The surface this binder covers is mostly helical, a stretch of nonpolar side chains interspersed with charged ones. It belongs to a YbaB/EbfC family DNA-binding protein from Micromonospora, and the binder is a 63-residue helical minibinder.

Target sequence: MTFPALDRIEALARNLDGWQRQLADRMAELEQTSAEGVSDSGLVRVTAAADGKIVSTELNARAMRLDSYSLAEEFTAAANRAQEAAAALVRELVGEVIGDPGAGPRRPADHEGR

Starting binder: SKFKELRLVLQFFIDVRASGEPFSPEEQRPLFKEYMRLNAPGFSDAQRKRALEMFDEILAALQ

Predicted starting complex, target first:
């Protein structure tokens, strides 16, 4: 079933081939990007891909002195931070792709002191 | 990975902006579902669910 408004959208979009290539290039760049999260102690560092997949974990040798509960808490914190940082990369791409050029400063309060 | 779903959602919003049509959020959701059916017919149920979740999140951020 076809919505009449959708037919208009798709007809106009066919004239945007260059933009679709630019989107594909930006998506490919995002797929090669990762983000890090570090636990409060600095003993655990996690790297997450932009889609949230944990790619690697680095433990300082001193992390092995923690009991299992404390080490698990450190890993959880580092992993959550890595995944939030990765999500922020995606939000930046989304804003760049579908926001107008003037939307780069997401909120006035966040960017007043640049 | 979730990049195919994200790409589809971004393509939809680019197309909507390029159309110049002032679709309300309520109008855009059923449009996106049909857009997905036409442009990503091979998506699994899990992929469709993820795409809709991404659509809802991005739409909310655009408001």
């Amino acid at each position: 079933m076809t919505f009449p408004a959708l037919d208009r959208i798709e007809a106009l979009a066919r004239n945007l081939d260059g933009w679709q290539r630019q989107l594909a290039d930006r998506m490919a760049e995002l797929e090669q990007t990762s983000a890090e999260g570090v636990s409060d102690s600095g003993l655990v560092r996690v790297t997450a891909a932009a889609d949230g997949k944990i790619v690697s974990t680095e433990l300082n040798a001193r992390a092995m002195r923690l009991d299992s509960y404390s080490l698990a808490e450190e890993f959880t914190a580092a992993a959550n931070r890595a995944q939030e940082a990765a999500a922020a990369l995606v939000r930046e791409l989304v804003g760049e792709v579908i926001g107008d050029p003037g939307a780069g400063p997401r909120r006035p309060a966040d960017h007043e002191g640049r | 990975s979730k990049f195919k779903e994200l790409r589809l959602v971004l393509q939809f919003f680019i197309d909507v902006r390029a159309s110049g049509e002032p679709f309300s959020p309520e109008e855009q959701r059923p449009l996106f579902k049909e857009y997905m059916r036409l442009n990503a017919p091979g998506f699994s149920d899990a992929q469709r669910k993820r795409a809709l979740e991404m659509f809802d999140e991005i739409l909310a951020a655009l408001q």

All structures and binding outcomes here come from computation, not measurement. Each variant is compared with the running best, initially the starting binder.

Problem. Binder Arg17, on helix 1, rests against target Ile98 and hydrogen-bonds to the backbone of Val97 and Ile98. Would R17M tighten or loosen the grip on the target?

Solution. Loosen it, by prediction. Methionine cannot donate those hydrogen bonds and carries no charge, but without a reliable pose the cause stays uncertain.

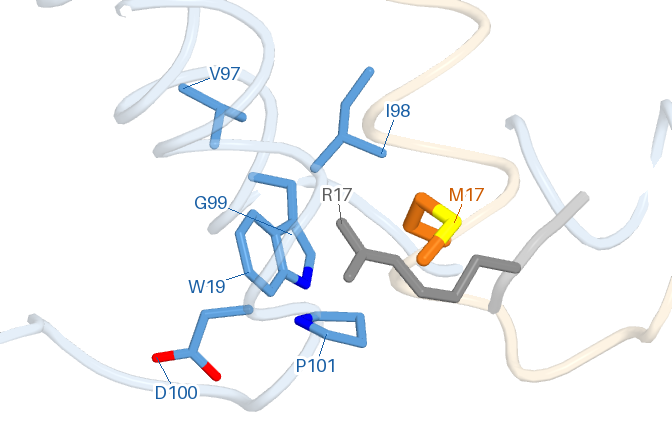
R17M near target Val97 and Ile98, with the old side chain gray, the new one orange and target residues blue. Dashes in these pictures mark polar contacts in a single prediction; a bond that most other predictions lack is treated as absent in the text.

Problem. Binder Asp15, on helix 1, touches target Ala13. Will D15L let the binder engage the target more strongly?

Solution. Yes, more strongly in the model, and this variant becomes the running best. Leu15 meets target Ile9, Ala13 and Trp19, while binder Gln11 gains contact with Trp19 too. This greasy patch probably suits leucine better than a carboxylate, which is costly to remove from water.

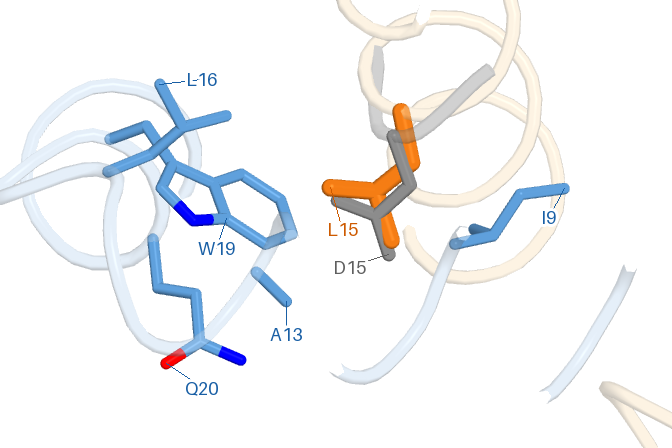
D15L among target Ile9, Ala13 and Trp19.

Problem. Binder Leu15 now lies against target Ile9, Ala13 and Trp19. Does the L15F variant gain or lose affinity?

Solution. It loses predicted affinity. The pose shifts, and Phe15 only grazes target Leu16. The rigid ring may not fit where leucine does.

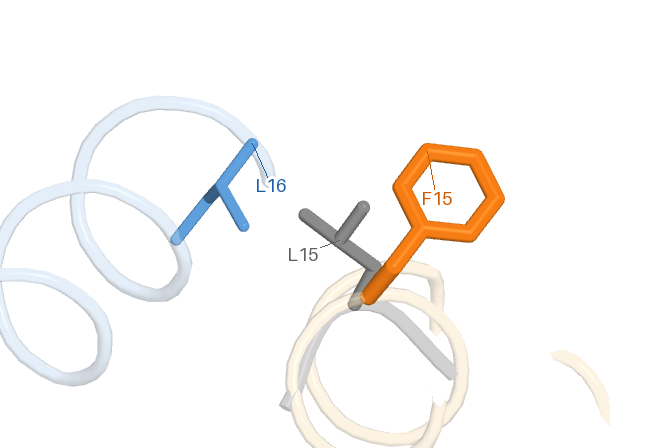
L15F near target Leu16, with the old binder laid onto the new pose.

Problem. Binder Phe3, on helix 1, nestles among target Met27, Leu30, Glu31, Ala50 and Asp51. Assume F3K is introduced. Is binding predicted to drop?

Solution. Yes, it is predicted to drop sharply. No dependable pose emerges, though lysine plausibly lacks the broad nonpolar face this pocket needs.

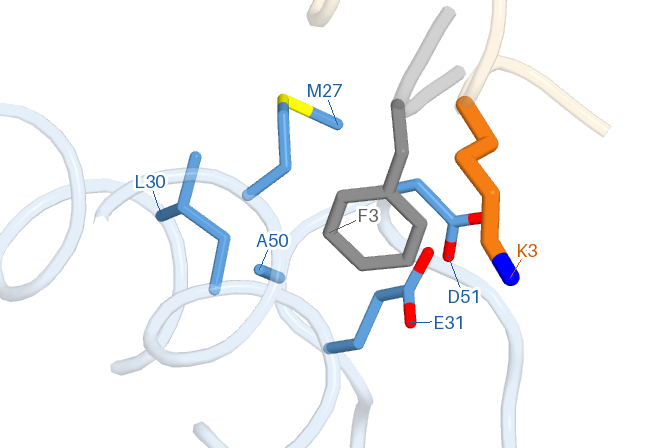
F3K beside target Met27, Leu30 and Asp51.

Problem. Return to binder Leu15 and its target partners Ile9, Ala13 and Trp19. Would L15Y tighten or loosen the grip?

Solution. The modelled grip loosens. Tyr15 keeps Ile9 and Ala13 and hydrogen-bonds to target Gln20, but both it and binder Gln11 lose Trp19. As with phenylalanine, an aromatic ring seems the wrong shape.

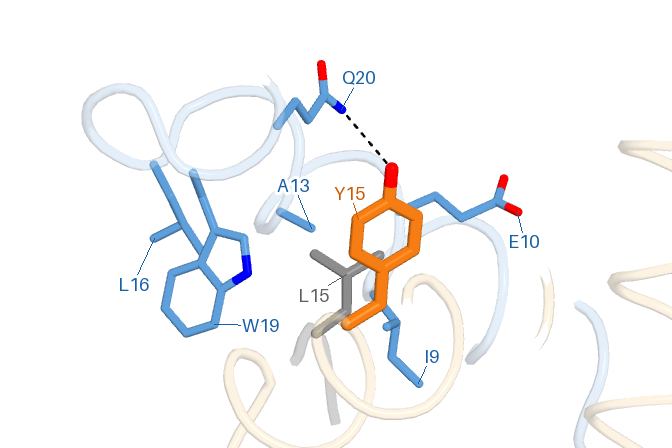
L15Y with target Ile9, Ala13, Trp19 and Gln20.

Problem. Binder Phe3 touches target Glu31 and Asp51 as well as nonpolar residues. Will F3E make engagement stronger?

Solution. No, the prediction is for much weaker engagement. The pose is uncertain, but removing the ring and bringing a negative charge toward two acids could both hurt.

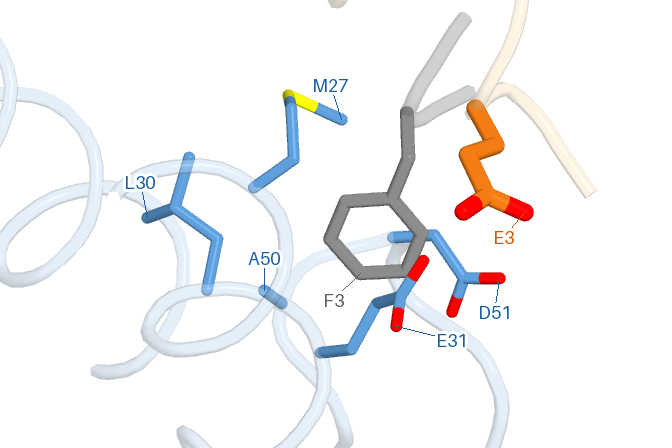
F3E near target Met27, Glu31 and Asp51.

Problem. Binder Leu31, on helix 2, contacts target Phe3 and Ala5. Explain whether the L31M variant gains or loses affinity.

Solution. Neither; computed affinity is about the same. Met31 touches the same pair, suggesting that either medium-sized nonpolar side chain serves. The running best keeps leucine.

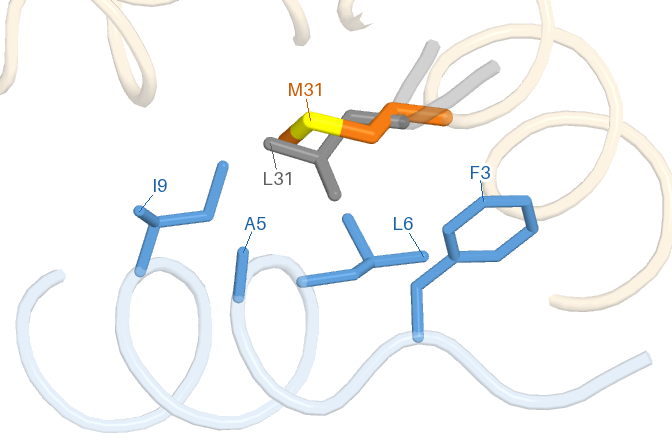
L31M beside target Phe3 and Ala5.

Problem. Binder Tyr35, on helix 2, leans on target Leu6 and Glu10. With Y35F, is binding predicted to drop?

Solution. No, it is predicted to stay level. Phe35 keeps Leu6 but loses Glu10, so the hydroxyl appears to add little. Tyrosine stays.

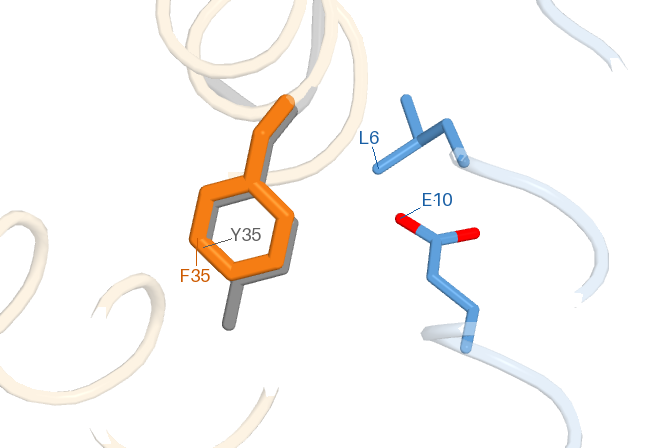
Y35F with target Leu6 and Glu10.

Problem. Consider binder Phe3 again, between target Met27, Leu30, Ala50 and the two acids. Would F3R tighten or loosen the grip?

Solution. Loosen it greatly, the model says. There is no trustworthy pose to inspect, but a charge complementary to the acids apparently cannot replace the ring's packing.

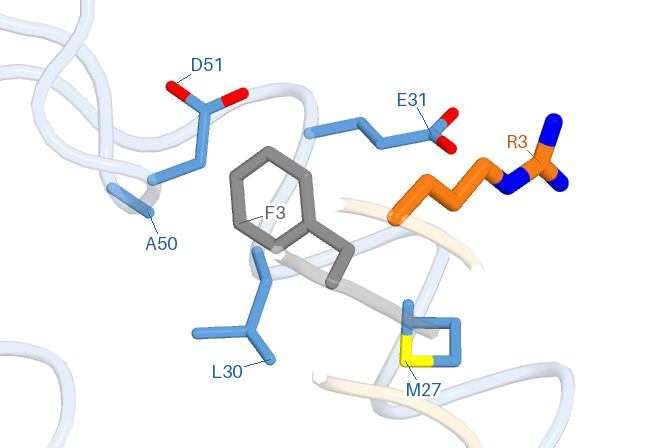
F3R among target Leu30, Glu31 and Asp51.

Problem. F3N puts a small, neutral amide into that same pocket of binder Phe3. Will the binder engage more strongly?

Solution. No, far less strongly by prediction. Asn3 touches target Met27 and Glu31 and hydrogen-bonds to the latter, but loses Leu30, Ala50 and Asp51. The bond probably cannot pay for an underfilled pocket.

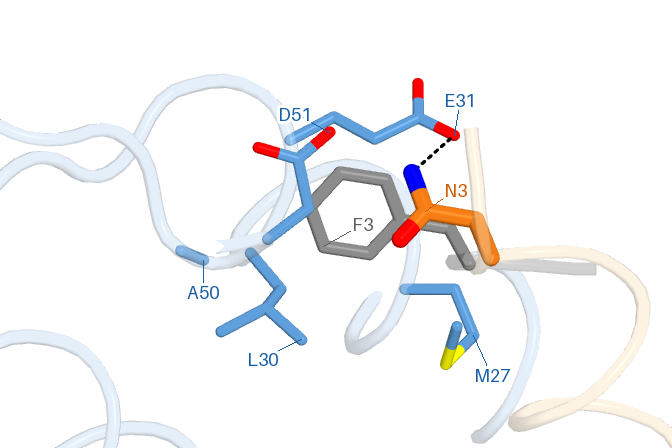
F3N beside target Met27 and Glu31.

Problem. F3H exchanges binder Phe3, which spans the pocket from target Met27 to Asp51, for a smaller, polar ring. Is affinity gained or lost?

Solution. Predicted affinity is lost, though less severely than with asparagine. His3 makes the same contacts as Asn3, including the hydrogen bond to target Glu31, so contacts alone do not explain the difference. Perhaps its ring partly imitates phenylalanine.

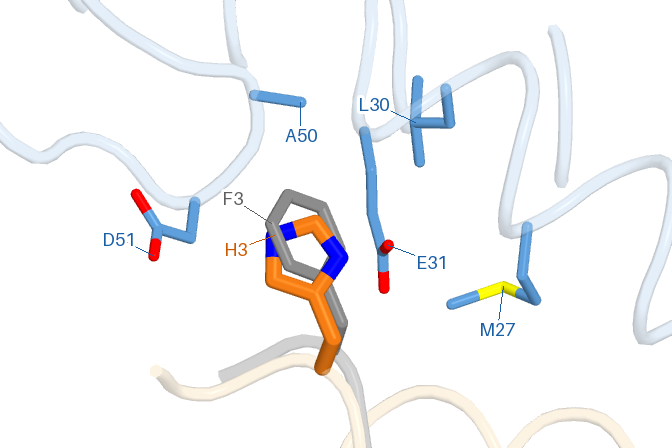
F3H with target Met27, Leu30 and Glu31.

Problem. Binder Leu10, on helix 1, sits against target Leu23, Leu93 and Val94. Suppose L10F is introduced. Is binding predicted to drop?

Solution. Yes, a steep drop is predicted. Yet Phe10 keeps those partners and adds target Ile98, so the contacts leave this unexplained. Crowding by the larger ring is one possibility.

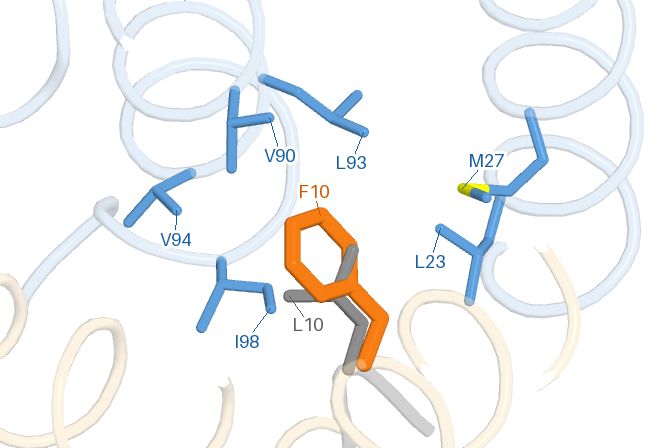
L10F among target Leu23, Leu93, Val94 and Ile98.

Problem. Binder Leu38, on helix 2, only brushes target Leu6. Would L38R tighten or loosen the grip?

Solution. Tighten it, according to the model, and the substitution joins D15L in the running best. Arg38 lies along Leu6 and forms salt bridges with target Asp7 and Glu10. Its long stem likely supplies packing while its positive tip reaches the acids.

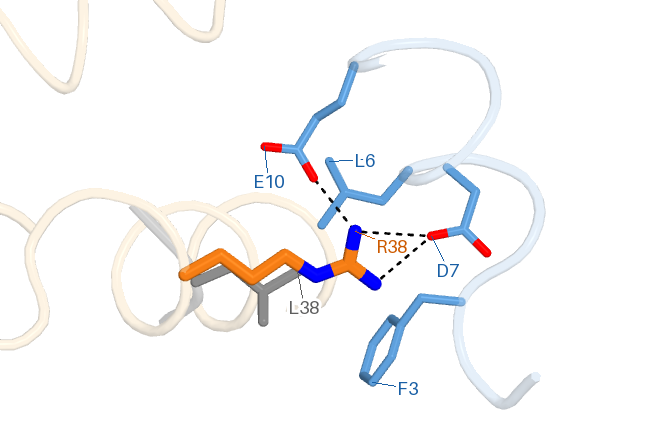
L38R near target Leu6, Asp7 and Glu10.

Problem. Binder Arg38 now contacts target Leu6, Asp7 and Glu10. Will R38I let the binder engage more strongly?

Solution. No, weaker engagement is expected. Ile38 scarcely reaches Leu6, and the missing salt bridges probably account for the decline.

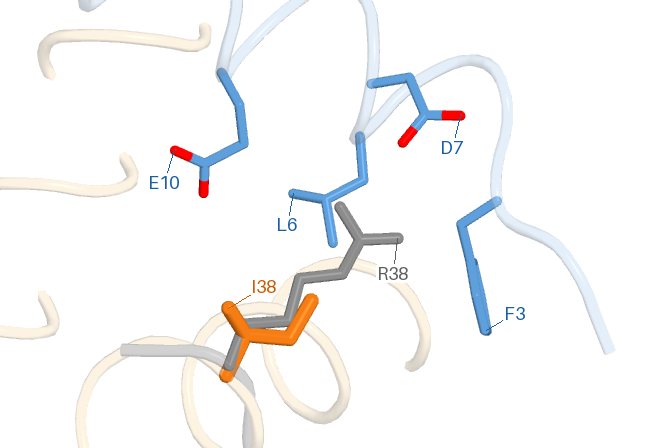
R38I beside target Leu6, Asp7 and Glu10.

Problem. R38Y offers those same target residues a large ring in place of binder Arg38. Does this variant gain or lose affinity?

Solution. It loses a great deal of computed affinity. Tyr38 contacts target Leu6 but forms no salt bridges, again pointing to charge. Why it fares worse than isoleucine is unclear from the contacts.

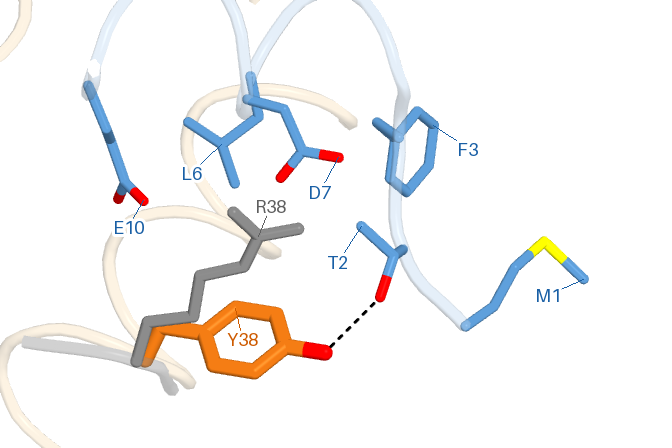
R38Y with target Leu6, Asp7 and Glu10.

Problem. Binder Glu34, on helix 2, rests on target Phe3 and Leu6. Assume E34Y is made. Is binding predicted to drop?

Solution. Yes, it is predicted to drop. Tyr34 adds target Met1 and Thr2, but binder Leu31 loses target Ala5, and binder Arg38 loses target Leu6. The ring may win its contacts at its neighbors' expense.

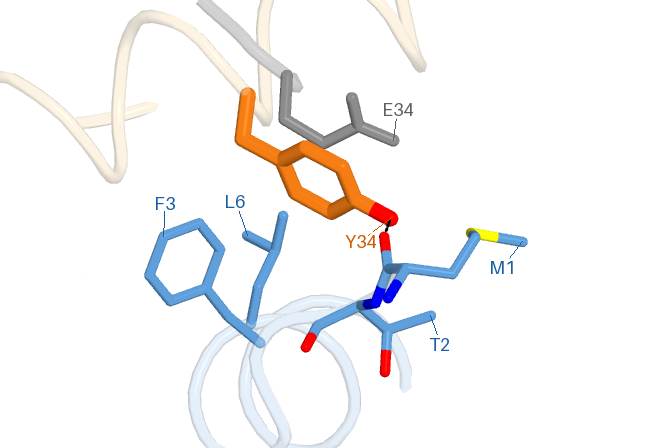
E34Y near target Met1, Thr2, Phe3 and Leu6.

Problem. Binder Lys2, at the start of helix 1, makes only glancing contact with target Asp51. Would K2F tighten or loosen the grip?

Solution. The predicted grip tightens, and K2F is carried into the running best. Phe2 settles against target Asp51 and Val90, probably extending the nonpolar contact beside binder Phe3.

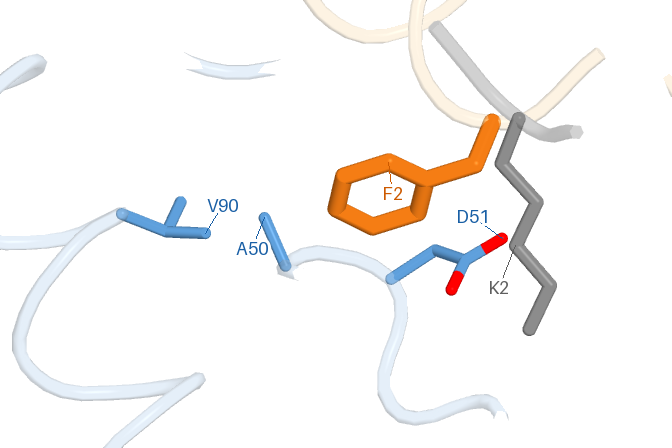
K2F beside target Ala50, Asp51 and Val90.

Problem. With binder Phe2 against target Asp51 and Val90, will F2L strengthen engagement?

Solution. No, modelled engagement weakens. Leu2 misses Val90 and hardly meets Asp51, suggesting that reach matters here as well as greasiness.

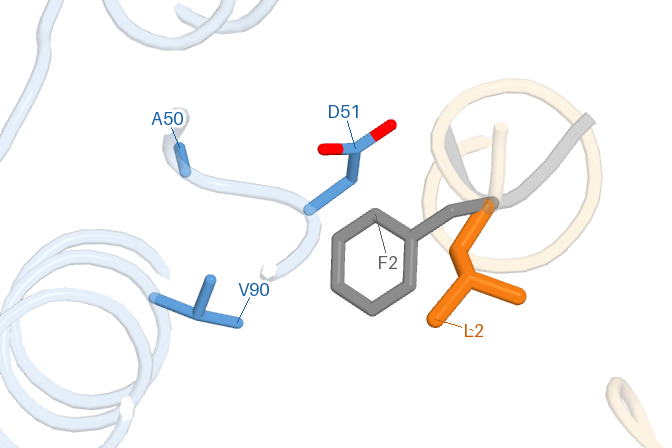
F2L with target Ala50, Asp51 and Val90.

Problem. In the running best, binder Arg17 touches target Ile98 and hydrogen-bonds to its backbone. Does the R17K variant gain or lose affinity?

Solution. Neither; predicted affinity is roughly conserved, and arginine stays. Lys17 lacks the hydrogen bond and only skims target Ile98 and Gly99. Since methionine fares worse, albeit in an earlier design, positive charge may matter more than that bond.

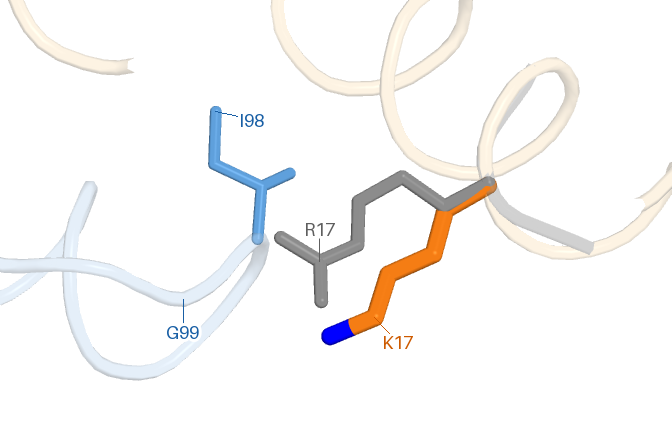
R17K near target Ile98 and Gly99.

The best variant overall carries K2F, D15L and L38R. Its predicted binding is far better than that of the starting binder, and its interface is modelled with confidence.

Final binder: SFFKELRLVLQFFILVRASGEPFSPEEQRPLFKEYMRRNAPGFSDAQRKRALEMFDEILAALQ

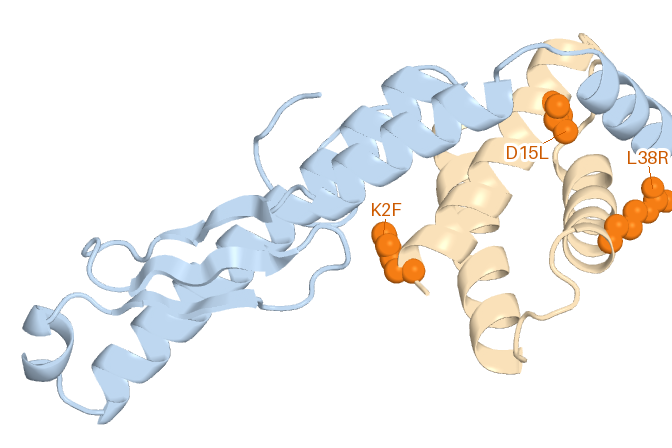
The final complex, with the target pale blue, the binder pale orange and the side chains from K2F, D15L and L38R as orange spheres.

What, then, does this target want? Along binder helix 1, the predictions favor nonpolar side chains of particular shapes: phenylalanine at position 3 for the pocket around target Met27, Leu30 and Ala50, and phenylalanine at position 2 to reach target Val90. They favor leucine at binder position 10, against target Leu23 and Val94, and at 15, against target Ile9, Ala13 and Trp19. Positive charge is preferred at binder position 38, where arginine pairs with target Asp7 and Glu10, and at 17, where arginine or lysine serves. Binder positions 31 and 35 tolerate the conservative substitutions tried.

On the binder, the predictions argue against charged or polar residues at position 3, aromatic rings at 10 and 15, tyrosine at 34, and giving up the charge at 17 or 38. An added contact or hydrogen bond does not by itself mean better predicted binding.